# Substitutions in a minibinder against a prevent-host-death family protein

The target was a prevent-host-death family protein from Micrococcales, and the binder was an 87-residue miniprotein. All structures and outcomes here were computed from models of the interface, not measured.

Target sequence: MLPAPASPRRDRAQSVQSSELSRNPSRVFAAAERSPVDVTRRDGEDLVLMSKREADARDALLGIAVELIAVATDDRGTLAERMADRFPWMLALGAADRETCARELLDSARASSATRQPHLAVATLTAWRETASALAAGLEGGIVDWFDEPTAVGRP

Starting design: GNVPNLYIKEGETFKHFKSNISWEEALDEIIERNKDKDMLVYKGKFGDKYIERIENEDGLTFILYFEDDNPDEFLELLKEKVKELRQ

Folding the sequences together gives this model.
């Protein structure tokens, strides 16, 4: 009978012993580039090996969560208004988009936390912040100098 | 070449799609989303950068700007890809 695993950890994809890292470093590094790898050691605390991209995304999710705590502890106004206090670039969005953005940020942060996959929340924040920046720069407004004649391109 | 930012508008929603996307990836996305739809391509300037707006008959719109590249080249590549797919 195989021994039962001690306890699954939500933040681990796979586990190796430190001797495997010494014997097969390129294989372990390749695995770590795909998802975090737990490294067990005979004489020390378990370690985790992950890409810089993964570590940065986790830090970004924590930053989002901190701002959402501030939103949750504020009891004035609508969700969108409270979110805009913490993410003031949202003020460049139209009113309907501010509501959508607030809901998507909250939902994506919840999903990222529950799955321990920060990339959805980070991607959602990035997309809306870039949208707000473009609108503030006038991309949809009269600042664009459109030339006179469009070109027709037939259907693919 | 690369496009610094690509934006997509559907209905009332204008949203950033992707940054630093290659011309090939941008063309593929535009082609995929505009299957069986005629397009109009508007060219213009946004500050000192050339900009293109590609709008299909249903109103789905792509907006992209170019750093130092000539947007006519991008438009010609779009036309070429459409011709290849129609054979």
């Amino acid at each position: 009978m195989l021994p039962a695993p001690a306890s699954p950890r939500r933040d681990r994809a796979q586990s190796v012993q430190s001797s495997e890292l010494s014997r097969n470093p390129s294989r372990v590094f390749a695995a770590a580039e795909r998802s975090p790898v737990d490294v067990t050691r005979r004489d020390g605390e378990d370690l985790v090996l992950m890409s810089k991209r993964e570590a940065d995304a986790r830090d970004a999710l924590l930053g989002i969560a901190v701002e959402l705590i501030a939103v949750a502890t504020d009891d004035r106004g609508t969700l969108a208004e409270r979110m805009a206090d913490r993410f003031p670039w949202m003020l460049a969005l139209g009113a309907a988009d501010r509501e959508t953005c607030a809901r998507e940020l909250l939902d994506s942060a919840r999903a990222s936390s529950a799955t321990r996959q920060p990339h959805l929340a980070v991607a959602t924040l990035t997309a809306w912040r870039e949208t707000a920046s473009a609108l503030a720069a006038g991309l949809e407004g009269g600042i664009v100098d459109w030339f006179d004649e469009p070109t027709a391109v037939g259907r693919p | 070449g690369n496009v610094p930012n690509l934006y997509i508008k559907e209905g009332e929603t204008f949203k950033h799609f992707k940054s630093n996307i290659s011309w090939e990836e941008a063309l593929d996305e535009i082609i995929e989303r505009n299957k069986d739809k005629d397009m109009l391509v508007y060219k213009g300037k946004f500050g000192d950068k050339y900009i293109e707006r590609i709008e299909n008959e249903d109103g789905l719109t792509f907006i992209l700007y170019f750093e130092d590249d000539n947007p006519d080249e991008f438009l010609e590549l779009l036309k070429e890809k459409v011709k290849e797919l129609r054979q």

Binder strand 3 ran along the target's C-terminal tail, with M39, V41, K43 and K45 making backbone hydrogen bonds to target V153, T151, F147 and D145, respectively. Binder D38 and E57 formed salt bridges with target R155. Binder strand 2 lay against the target's helices, and binder Y7, F14, F46 and I63 gathered around target L139.

Each mutant was built on the best design so far and compared with it. All substitutions were in the binder.

## 1. E12M/Y42Q/L85F

E12M/Y42Q/L85F seemed to diminish predicted affinity. In strand 3, Y42 had rested against target W146 and P150, while E12 and L85 had only grazed the target. The mutant could not be placed reliably. Losing a ring beside tryptophan and proline may have mattered, but that change was not isolated.

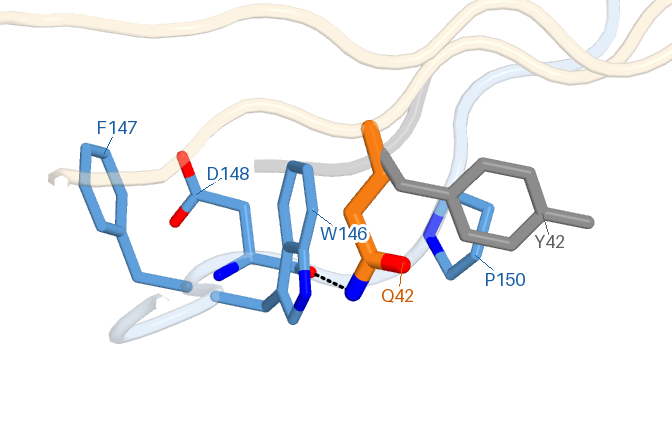
Y42Q, with the old side chain in gray, the new one in orange, and target W146, F147, D148 and P150 in blue. Throughout, dashed lines are the polar contacts of just the one model drawn; a bond that most other predictions lack is treated as absent in the text.

## 2. K9Y/E52M

Modelled binding under K9Y/E52M was impaired. K9 in strand 1 had formed a salt bridge with target E140, which a neutral tyrosine cannot replace, and E52 had only brushed target W146. The lost charge pair was a plausible cause, though the mutant's position was uncertain.

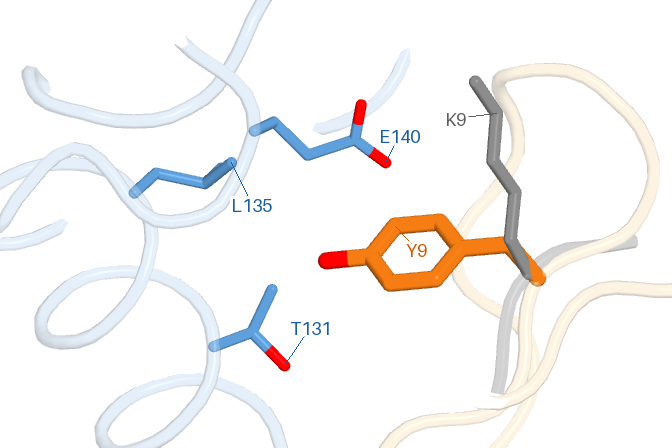
K9Y, laid onto the earlier design's pose, near target T131, L135 and E140.

## 3. E12D/F46Q

Under E12D/F46Q, interaction with the target was predicted to be disfavoured. F46 in strand 3 had sat among target A137, L139, I143 and V144, whereas E12 was peripheral. No dependable complex emerged, but polar glutamine probably suited that hydrophobic patch poorly.

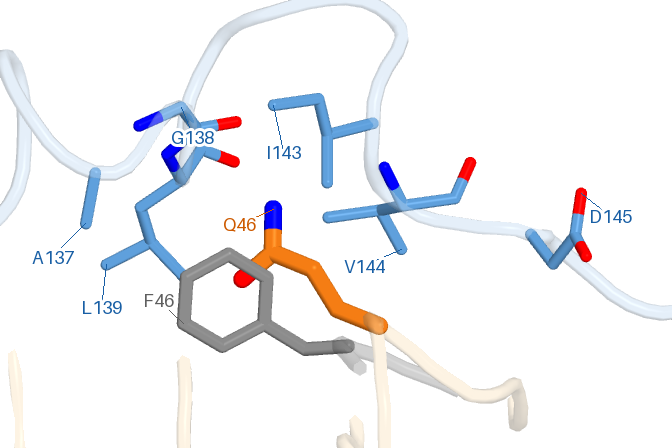
F46Q, laid onto the earlier design's pose, beside target A137, L139, I143 and V144.

## 4. F14I/Y42F/K43F

For F14I/Y42F/K43F, expected binding was weaker than the starting design's. F14 in strand 2 had contacted target T131, L135, L139 and E140, and Y42 and K43 had lined the target's tail. The substitutions introduced a β-branched side chain, removed a hydroxyl and removed a charge. Without a trustworthy placement, the contacts could not explain the result.

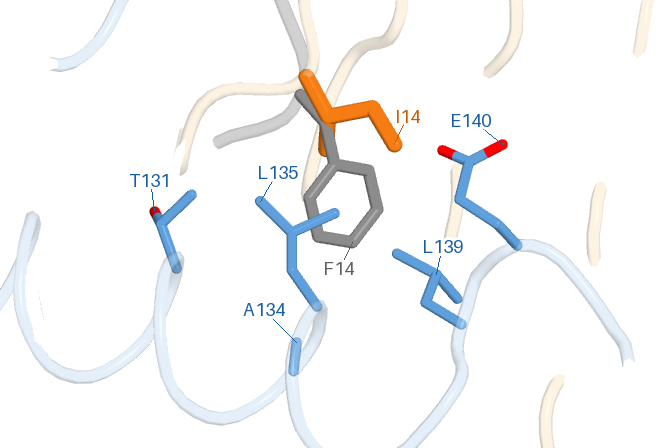
F14I with target T131, A134, L135, L139 and E140.

## 5. F14L/Y42H

On this prediction, F14L/Y42H made binding stronger. L14 kept target T131 and L135 but no longer reached L139 or E140, and H42 kept a ring against target W146 and P150. Binder T13 gained contact with target D97, and binder K15 with target A127. The smaller leucine may have let strand 2 settle against the helices, although neither substitution was tested alone. Both were carried forward.

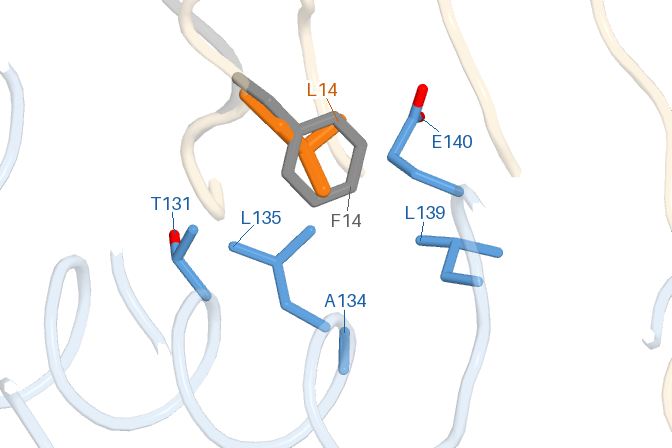
F14L beside target T131, A134, L135, L139 and E140.

## 6. F46M/L75F

The binder was changed by F46M/L75F, and what followed was a predicted impairment of binding. M46 held target I143 and V144 but lost A137, G138 and L139. In helix 2, F75 kept target T151 and added V153, which binder L78 no longer touched. Gains elsewhere, including a hydrogen bond from binder H42 to the backbone of target D148, did not compensate. Flexible methionine seemed to cover the hydrophobic patch less well than a broad ring.

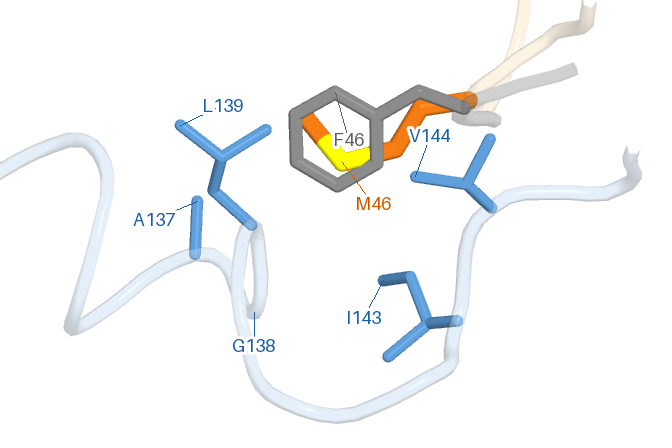
F46M with target A137, G138, L139, I143 and V144.

## 7. K45R/R53I

K45R/R53I seemed to diminish predicted affinity sharply. K45 had lain against target F147, and R53 in strand 4 against target W146. Long cationic side chains suit aromatic faces, so the shorter isoleucine may have given up a useful contact, but the model was too uncertain to show this.

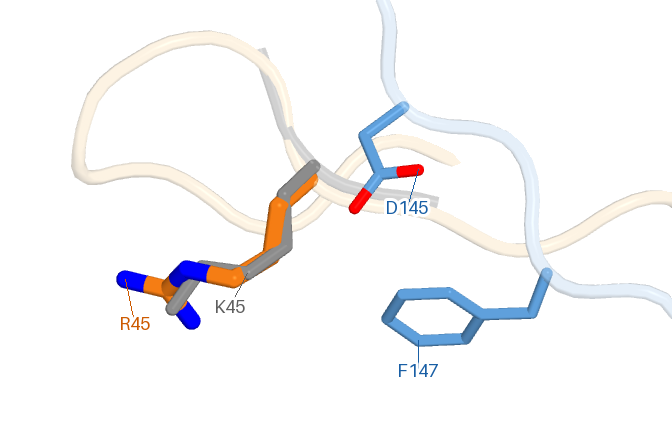
K45R, laid onto the earlier design's pose, near target D145 and F147.

## 8. Y7F/L14M

Computed binding under Y7F/L14M was greatly impaired. Y7 in strand 1 had touched target A134 and L139, and L14 had touched target T131 and L135. Dropping a hydroxyl and swapping leucine for methionine are mild changes, yet the binder had no well-defined position. The earlier contacts did not explain so large an effect.

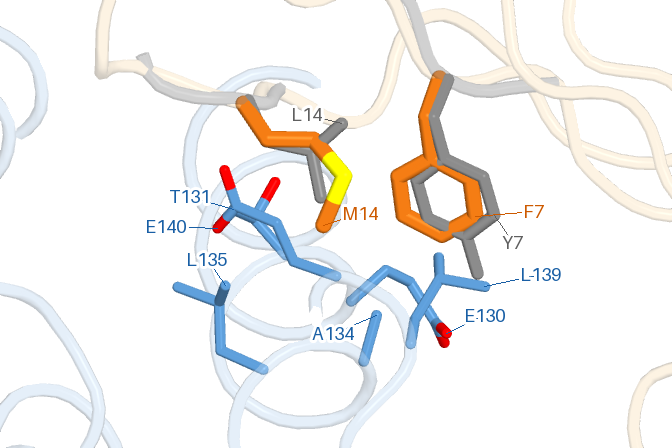
L14M and Y7F with target T131, A134, L135 and L139.

## 9. H16K/L85K

Under H16K/L85K, interaction with the target was predicted to be favoured. In strand 2, K16 kept the histidine's contacts with target A127, E130 and T131 and added a salt bridge to E130, which also gained a hydrogen bond from binder S19. In helix 2, K85 rested on target P156, which leucine had only skimmed, while binder L78 lost target V153. Pairing a charge with the acidic helix face was a likely contributor. Both substitutions were kept.

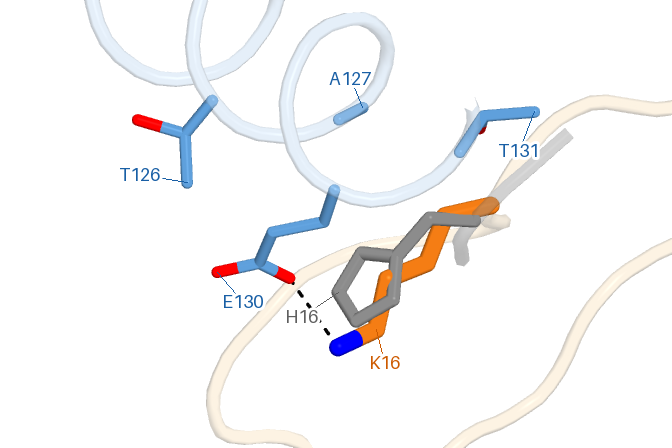
H16K with target T126, A127, E130 and T131.

## 10. T13S/L40F/L77K

For T13S/L40F/L77K, expected binding was stronger than that of the best design so far. S13 in strand 2 kept the hydrogen bond to target D97 without threonine's packing. In strand 3, F40 lay on target T151 and A152, where leucine had met P150 and A152. Position 77 made no steady contact before or after.

Binder M39 and H42 gained hydrogen bonds to the backbone of target G154 and D148, and binder V41 reached target V153, though binder D38 lost its bond to the backbone of target R155. This suggested closer pairing with the tail. All three substitutions were carried forward.

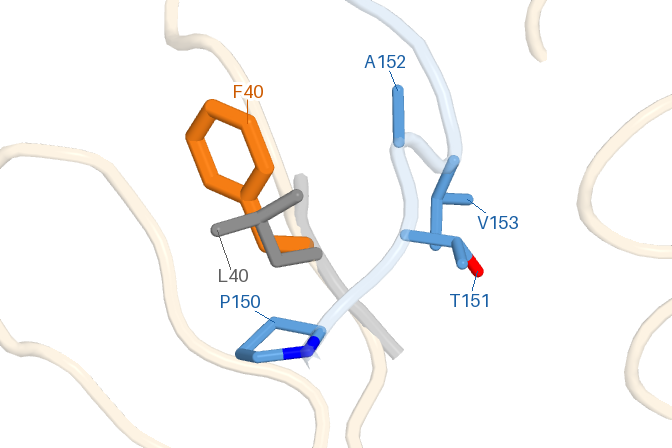
L40F with target P150, T151, A152 and V153.

## 11. K15E/D36G/K37Y

On this prediction, K15E/D36G/K37Y made binding much weaker. K15 had formed a salt bridge with target E104. In the loop, D36 had hydrogen-bonded to target R155 and P156, while K37 had made only glancing contact. The mutant's placement was unresolved, but glutamate could have repelled target E104, and glycine could have loosened the loop.

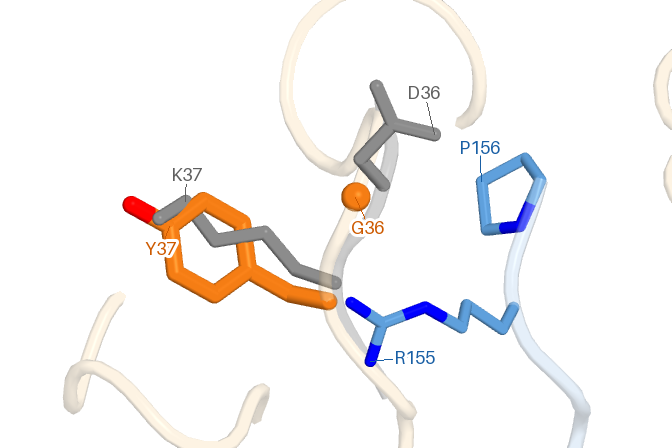
D36G and K37Y, laid onto the earlier design's pose, near target R155 and P156.

## 12. K16Q/Y50W

The binder was changed by K16Q/Y50W, and a large predicted loss of binding followed. Q16 made a hydrogen bond to target E130 in place of the salt bridge, and binder S19 lost its bond to that residue. In strand 4, W50 did not keep the tyrosine's contact with target F147. Either loss could have mattered, and new hydrophobic contacts elsewhere did not offset them.

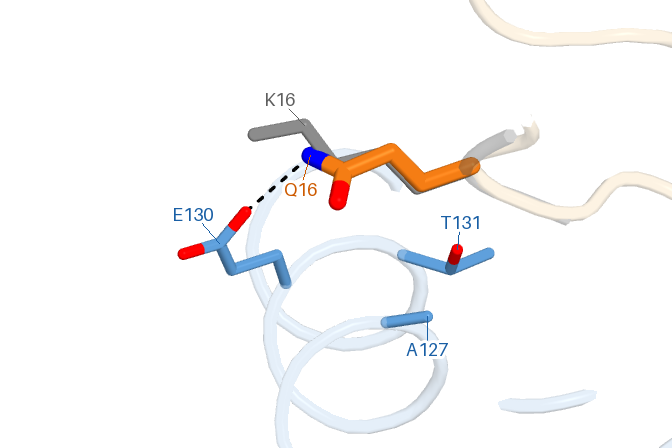
K16Q with target A127, E130 and T131.

## 13. D38W/M39D/H42M

D38W/M39D/H42M seemed to lower modelled affinity. W38 traded a salt bridge with target R155 for contact with V153. D39 kept the backbone pairing, but its side chain met target R155 instead of V153 and P156. M42 still touched target W146 and P150 but lost the hydrogen bond to D148. Backbone pairing apparently needed matching side chains alongside it.

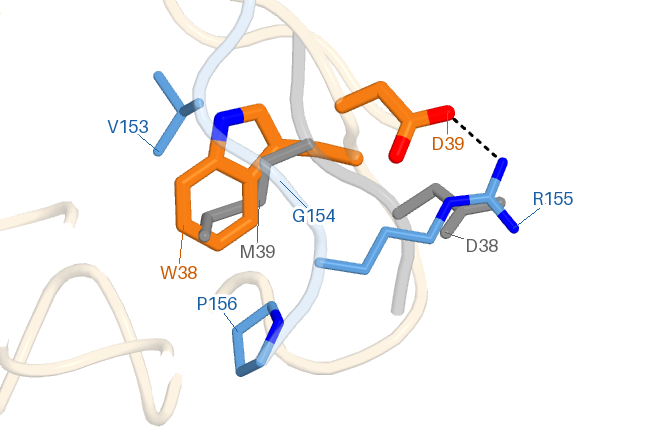
M39D and D38W with target V153, G154, R155 and P156.

## 14. I51W/R86W

Predicted binding under I51W/R86W was severely impaired. I51 in strand 4 had leaned on target W146. R86 in helix 2 had hydrogen-bonded to the backbone of target R155, despite their like charges. The tryptophans may have been too bulky, though no reliable arrangement was available to confirm this.

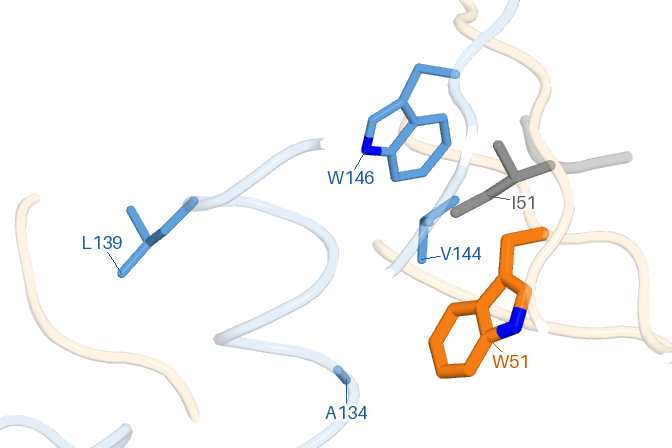
I51W with target A134, L139, V144 and W146.

## 15. N34Y/F40M/E57H

Under N34Y/F40M/E57H, the modelled interaction was disfavoured. Position 34 stayed at the fringe of target P156, and M40 kept target T151 and A152 while adding P150. In its loop, H57 lost the salt bridge to target R155. Binder D36 and M39 also lost hydrogen bonds to target R155 and G154, suggesting a looser hold on the tail's end.

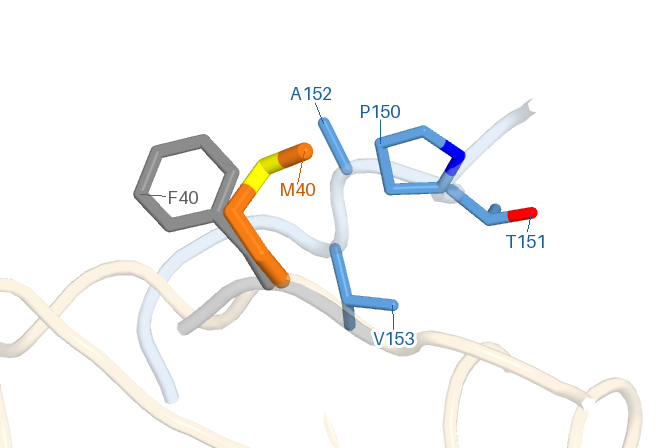
F40M beside target P150, T151, A152 and V153.

## 16. K16A/K37S/V82I

For K16A/K37S/V82I, expected binding was far weaker than that of the best design so far. Alanine could not reproduce the salt bridge from K16 to target E130. V82 in helix 2 had fitted against target G154, R155 and P156, where isoleucine might have caused crowding, and K37 had been marginal. The complex was too uncertain to separate these effects.

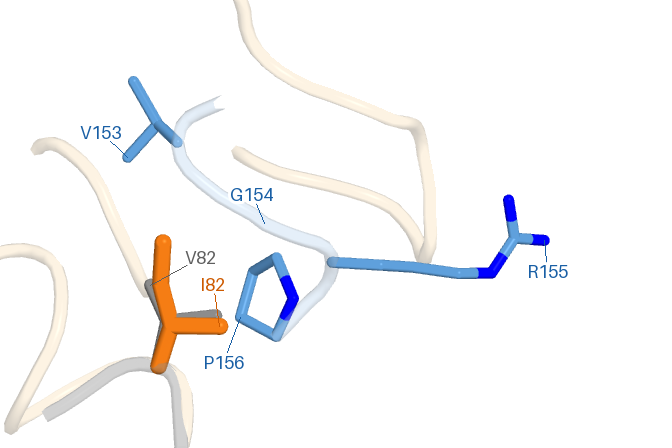
V82I, laid onto the earlier design's pose, near target V153, G154, R155 and P156.

## The final design

The best design overall was mutant 10, carrying T13S/F14L/H16K/L40F/Y42H/L77K/L85K. It was predicted to bind far better than the starting design, and its interface was modelled with confidence.

Final sequence: GNVPNLYIKEGESLKKFKSNISWEEALDEIIERNKDKDMFVHKGKFGDKYIERIENEDGLTFILYFEDDNPDEFLEKLKEKVKEKRQ

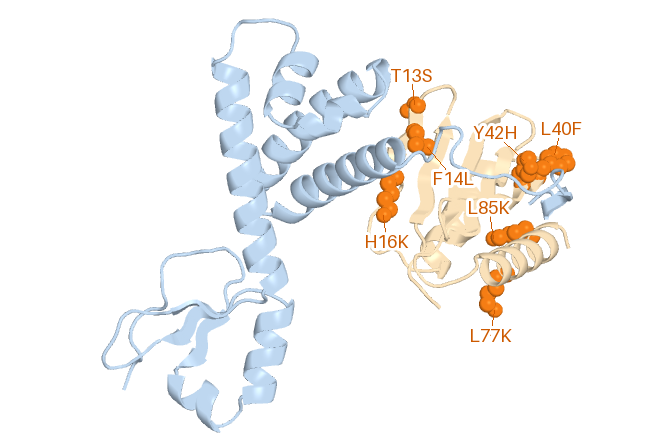
The whole final complex, with the target in pale blue, the binder in pale orange and the side chains that differ from the start as orange spheres.

## What this target wants from a binder

Because substitutions always came in groups, preferences at single positions remain inferences.

Along the target's tail, the predictions favoured backbone pairing through binder positions 39, 41, 43 and 45, supported by hydrophobic M39 and F40. They favoured a ring able to hydrogen-bond at position 42, and acidic D38 and E57 beside target R155. Binder Y50, I51 and R53 covered target F147 and W146.

Against the target's helices, they favoured lysines at binder positions 15 and 16, facing target E104 and E130, with leucine at 14 and a small hydroxyl side chain at 13 for target D97. Aromatic Y7 and F46 suited the hydrophobic patch around target L139.

The predictions went against mutants that removed or reversed salt-bridging charges at binder positions 9, 15, 16, 38 or 57, replaced the ring at 46, or put tryptophan at 50, 51 or 86.